The binder covers a surface of helices, loops and strand, with both aromatic and polar side chains, on a PIN-like domain-containing protein from Campylobacter jejuni. All structures and binding effects described here are computed predictions, however plausible, and none is measured.

Target sequence: MRAYLIDAENINLDHFFNQYHFDKKDKKSVFYLVGNANIHFSFHSLSFLCKHKFKIHTFTQVSKDYADKIILTLLGTISKKPKIKKIFIVSNDKIFDHLEYIRISFKKNIKLVKFNNQTNPPATPKPSKIEVYFSKNKENILALKNQAQNKADFHNLLAKNHSCGAEIYAFIKEKYPKWLKAFNDKENTKNV

Starting design, a helical minibinder of 63 residues: MEEYSMMMDEVANEMVRLLAEAKNPEELRKQFEKLIEEVKDFLTDEELEKIKEVMEKLIERME

Structure prediction before any mutation:
Amino acid sequence: MRAYLIDAENINLDHFFNQYHFDKKDKKSVFYLVGNANIHFSFHSLSFLCKHKFKIHTFTQVSKDYADKIILTLLGTISKKPKIKKIFIVSNDKIFDHLEYIRISFKKNIKLVKFNNQTNPPATPKPSKIEVYFSKNKENILALKNQAQNKADFHNLLAKNHSCGAEIYAFIKEKYPKWLKAFNDKENTKNV
Amino acid sequence: MEEYSMMMDEVANEMVRLLAEAKNPEELRKQFEKLIEEVKDFLTDEELEKIKEVMEKLIERME
């Protein structure tokens, strides 16, 4: 079994899980994710983790190098497990560059994996202001959609109830076209 | 190469939060069912099915 100790404060998880080359021996890998309470997961990364054993270690305290302390503590703990044949520390932090004492003391195969957090946009871009607004107001916006008699009425209700109503409508047209398709049967039935 | 909506990523993070807070598989299942009801209108049928598959795998890991 292989163990991965991943510094989520230093490593972009989505980039790592999308780009890192796992081999056949990784089918029985266990992943220890270490970061503050705001660790973010794409659905893709969570789906990958669900094919494996994983554990998430979060901390609420703001402290420099706290993730490094947790990773080193986990390293000591899992190094005593005979089923774990190889340990990967996934971090670009230089604190992990000199592990020879730890390798000798625990008699364990420990590899440092440095991972280039490319500046290219991730597959999961930063959400826009309108996407965040929609998420916070989703129940109200859905209620307006259900109240509306047609697309024009829905647009007007959004504009009446939200200062960004036009932007909300454009966002729905792009991301949730099914909502607007529901009005197609009613769009041909005006006030008759 | 699958691209998932922002809502899928929001659901993923909520599932992880619920997993960390749950005491037993029955509680986690109830919370996941509540989450599905809150988000089903914002997801395609395919997205919802994928979420349910991940939810079942997370519940199985508690057992």

Substitutions always refer to the binder. Each candidate is made from, and compared with, the best design so far.

## Candidate 1

What does E3Y + M6P + E49A do?

Prediction: Affinity is expected to stay about the same. In the opening loop, Y3 gains a hydrogen bond to target E131. Proline in helix 1 keeps M6's contact with E131 but trades target P127 for S135, while binder E10 loses its bond to S135. Position 49 stays off the interface. Gains and losses may cancel.

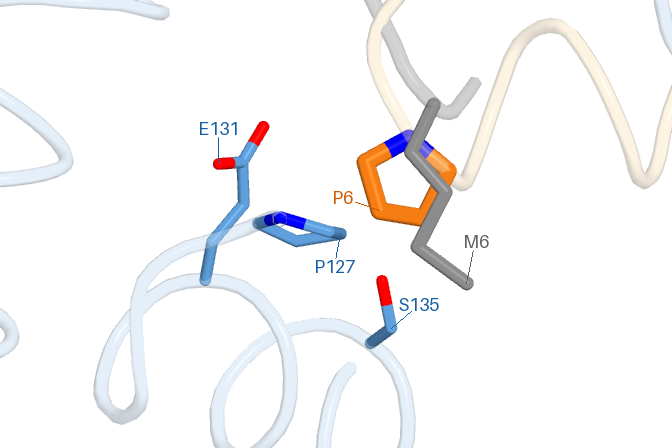
M6P beside target P127, E131 and S135, with the old side chain gray, the new one orange and target residues blue. Only one of the repeated predictions is pictured each time, with dashes for its possible hydrogen bonds; the text follows the consensus of the predictions, so the two can differ.

## Candidate 2

How does M7E + L58V compare?

Prediction: The score is essentially level. E7 in helix 1 hydrogen-bonds to target Y176, which methionine only grazed. In helix 3, the shorter valine gives up L58's hold on target C50 and F54, possibly offsetting that gain.

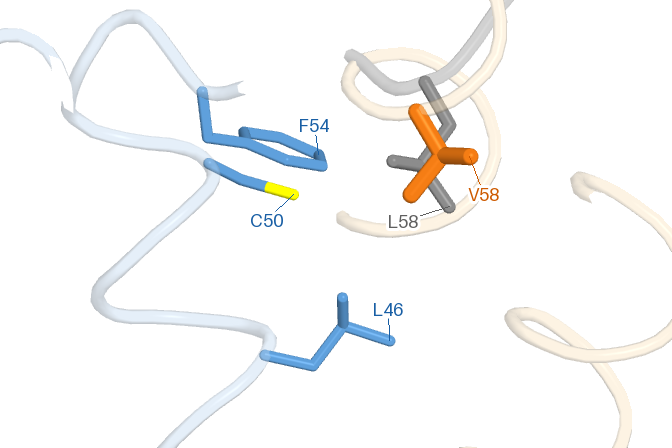
L58V with target L46, C50 and F54.

## Candidate 3

What follows from D9F + K50Y?

Prediction: The pair is expected to reduce affinity sharply, and the binder cannot be placed reliably. D9 in helix 1 lay against target S42 and hydrogen-bonded to the backbone of target F43, which phenylalanine's side chain cannot do. K50 in helix 3 also touched F43, so either substitution could be responsible.

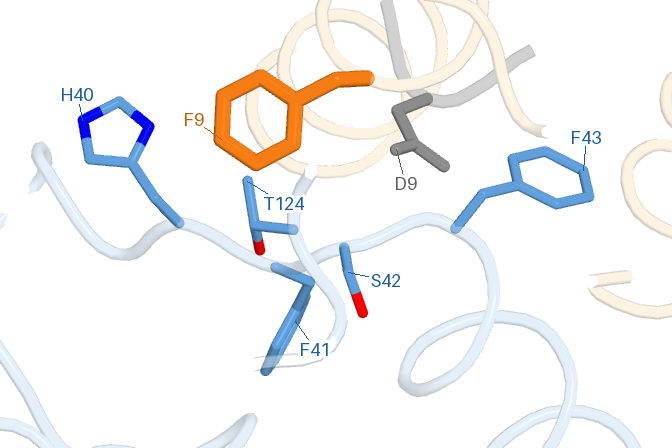
D9F with target H40, F41, S42 and F43.

## Candidate 4

And D9L + V54F?

Prediction: This candidate is far inferior by the score, with an uncertain binding position. Leucine approximates aspartate's shape but cannot accept its hydrogen bond. V54 in helix 3 nestled against target F43, L46 and S47, where a ring may be too bulky.

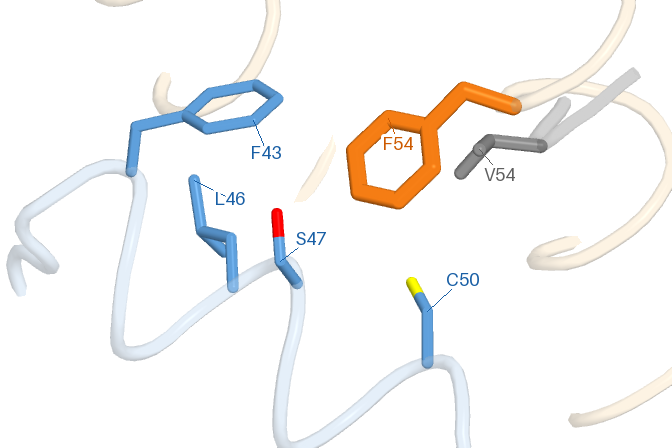
V54F with target F43, L46, S47 and C50.

## Candidate 5

What happens with F42A + R61D?

Prediction: Reduced affinity is expected. The binder's loop residue F42 rested against target F134, K138, L142 and W179, and alanine holds none of them. Late in helix 3, aspartate loses R61's bonds to the backbone of target C50 and H52 and hardly reaches target F54. Both losses plausibly matter.

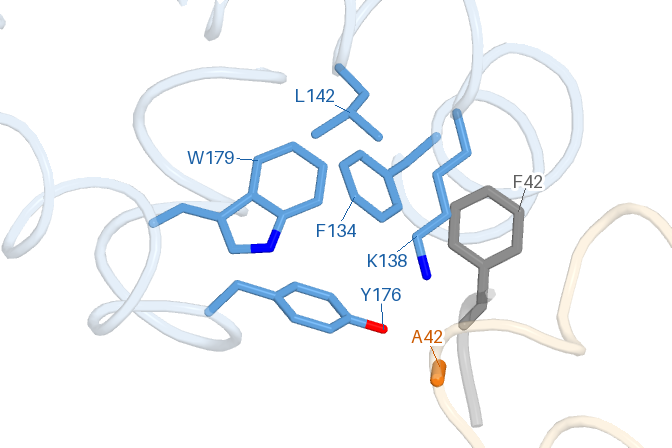
F42A with target F134, K138, L142, Y176 and W179.

## Candidate 6

What about E3Y alone?

Prediction: It is superior by the score and becomes the best design so far. Glutamate had no lasting partner, whereas tyrosine lies against T124 and P125 in a target loop, and aromatic rings often sit well on proline. In candidate 1, the accompanying substitutions may have masked this benefit.

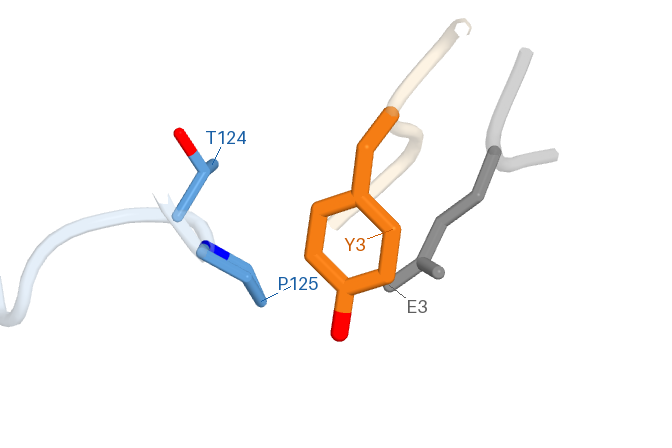
E3Y with target T124 and P125.

## Candidate 7

How does M8I + D9G + N13E fare?

Prediction: It is expected to reduce affinity greatly, and no dependable binding arrangement emerges. All three sit in helix 1, where M8 touched target F43, D9 bonded to its backbone, and N13 bonded to target H40 and the F41 backbone. Glycine removes a hydrogen-bonding side chain and may loosen the helix, but the effects cannot be separated.

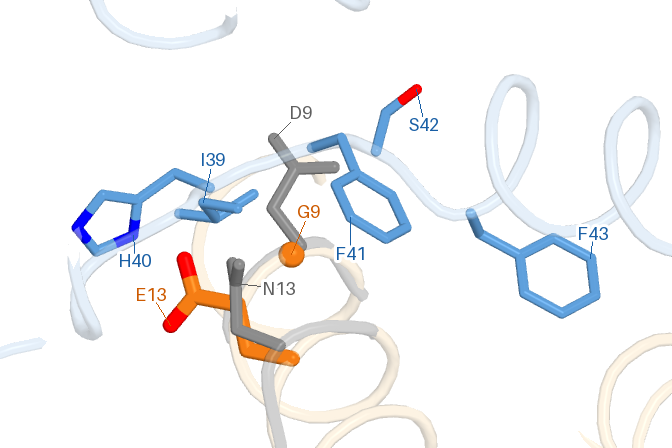
N13E and D9G with target H40, F41, S42 and F43.

## Candidate 8

What comes of F42N + L43N + K57T?

Prediction: The result is inferior by the score. Binder N42 hydrogen-bonds to target K138 but gives up the ring's broad nonpolar contact, a likely cost. Its loop neighbor at 43 loses a faint touch on target Y176, while T57 in helix 3 still meets target C50.

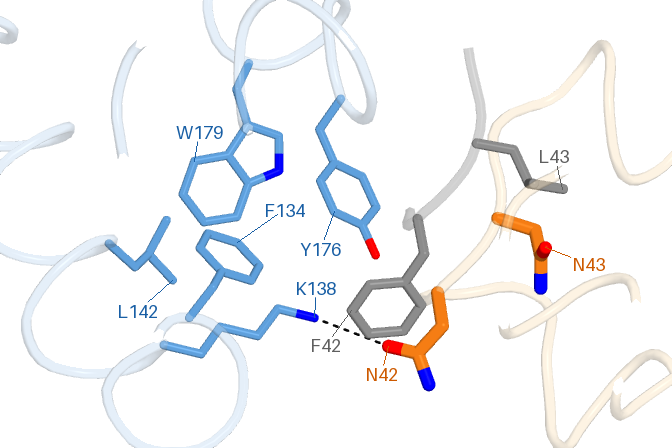
F42N and L43N with target F134, K138, L142, Y176 and W179.

## Candidate 9

Where does N13L + T44I lead?

Prediction: These substitutions are expected to reduce affinity. L13 still touches target H40 but loses asparagine's hydrogen bonds to H40 and the target F41 backbone. Binder loop position 44 only brushes target K175 either way, so the missing amide is the likelier cause.

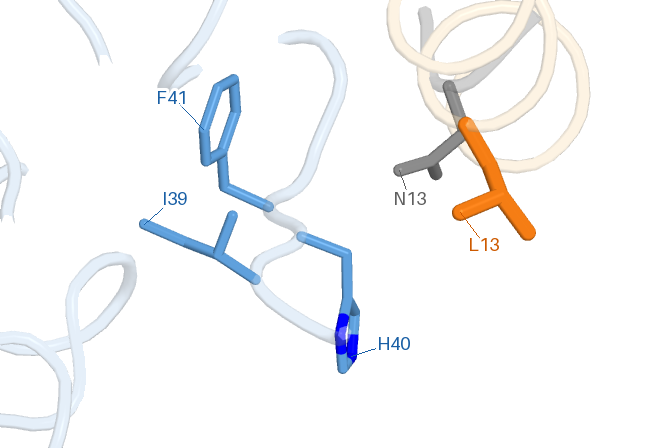
N13L with target I39, H40 and F41.

## Candidate 10

What is the effect of M6W + D9Y + D41W?

Prediction: By the score, it is greatly inferior. Y9 touches target F41 and S42 but lacks the bond to the F43 backbone. W6 loses the contacts with target V132 and S135 that M6 now makes. In the binder's loop, W41 adds contact with target K178 and W179, apparently too little to compensate.

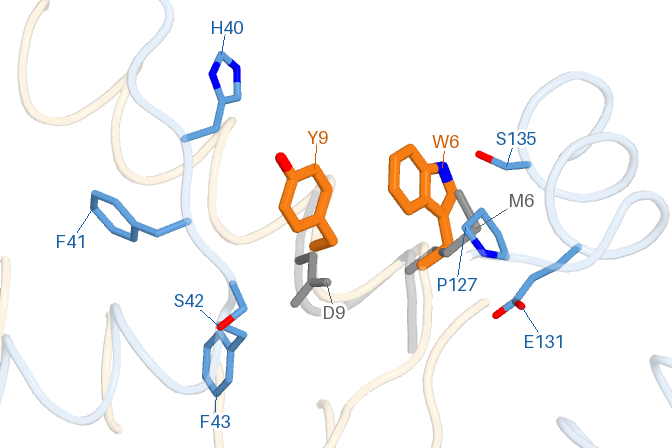
M6W and D9Y with target S42, F43, P127, E131 and S135.

## Candidate 11

How does Y4H + F42D turn out?

Prediction: Affinity is expected to fall. The binder shifts, and neither new loop residue holds the target. Y4 had lain against target F43 and H44, and a charged aspartate seems a poor match for the largely nonpolar patch that binder F42 covered.

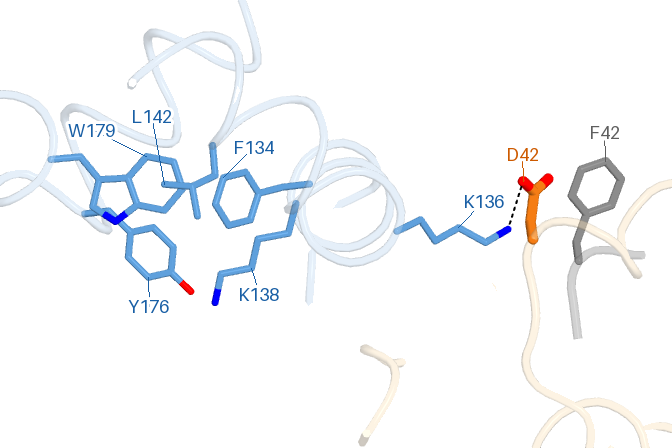
F42D with target F134, K138, L142, Y176 and W179.

## Candidate 12

What does A20L + K57R bring?

Prediction: The pair is expected to enhance affinity and is carried forward. Leucine in helix 1 reaches I56 on a target strand, which alanine did not. R57 touches target C50 as lysine did, so the new hydrophobic contact is the likelier explanation, though it is not tested alone.

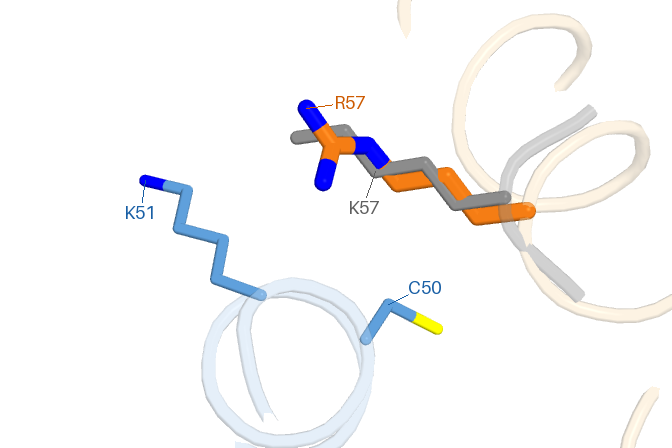
K57R with target C50 and K51.

## Candidate 13

What does M7E + L58V do in this background?

Prediction: Expected affinity is little changed. E7 now hydrogen-bonds to target S135 and forms a salt bridge with K138, which methionine simply touched. However, V58 loosens contact with target L46, C50 and F54, and binder R57 sits near the like-charged target K51, perhaps canceling the benefit.

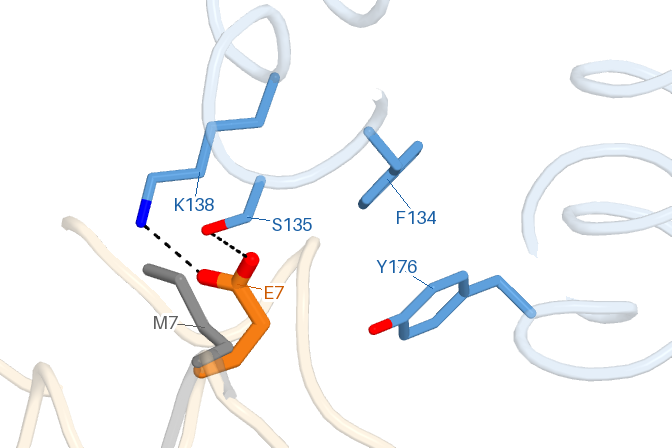
M7E with target F134, S135, K138 and Y176.

## Candidate 14

And V54A by itself?

Prediction: The score is about even, so valine stays. Alanine keeps contact with target F43 but loses L46 and S47. The contacts do not explain why this costs so little.

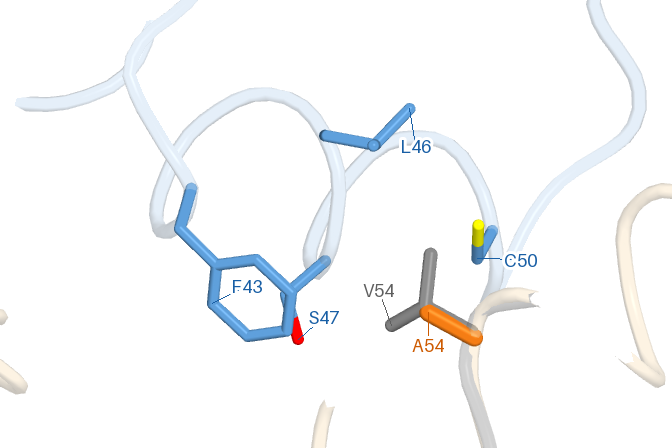
V54A with target F43, L46, S47 and C50.

## Candidate 15

How does V39M + D41E + R61Q compare?

Prediction: It is superior by the score, and all three are kept. M39 in helix 2 reaches target K138, where valine had no partner. The longer E41 adds a salt bridge to target K145 while retaining contact with L142 and the backbone bond to W179. Q61 stays against target F54 and bonds to the H52 backbone, which arginine no longer did. Any of them may contribute.

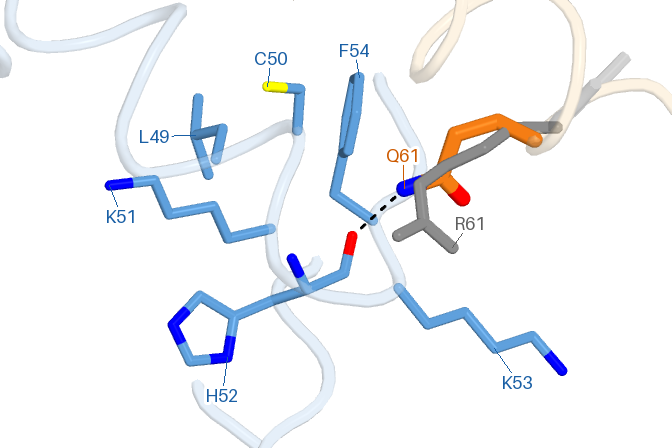
R61Q with target C50, H52 and F54.

## What the target wants

The best design overall carries E3Y + A20L + V39M + D41E + K57R + R61Q. It is far superior to the start by the score, with a confidently modelled interface.

Final sequence: MEYYSMMMDEVANEMVRLLLEAKNPEELRKQFEKLIEEMKEFLTDEELEKIKEVMERLIEQME

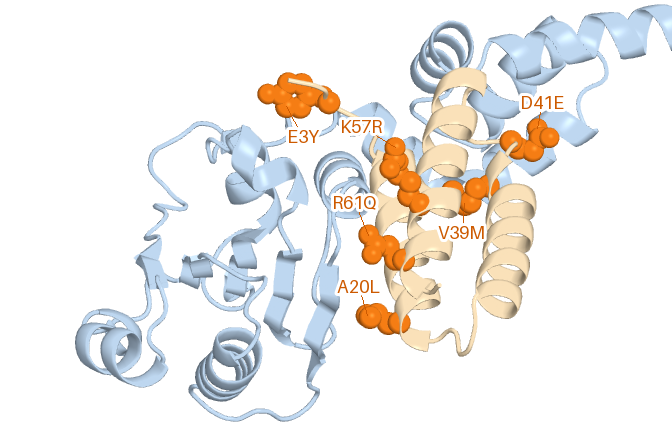
The final complex, with the target pale blue, the binder pale orange and side chains that differ from the start as orange spheres.

The predictions favor nonpolar cover for target F43 and L46, supplied by binder M8, A12, M15, V16, I51 and V54, with alanine tolerated at 54. Beside this core they favor the compact hydrogen-bonding side chains of binder D9 and N13 against the target's H40 to F43 stretch. They also favor binder F42 on the patch around target F134, L142 and W179.

At the edges, binder Y3 against target P125 has the most direct support. Binder L20 near target I56, M39 near K138, E41 near K145 and Q61 near H52 are favored only in combination.

The predictions argue against replacing binder D9 or N13, putting small or polar residues at 42, and possibly adding bulk at 54, although each of these changes comes with other substitutions.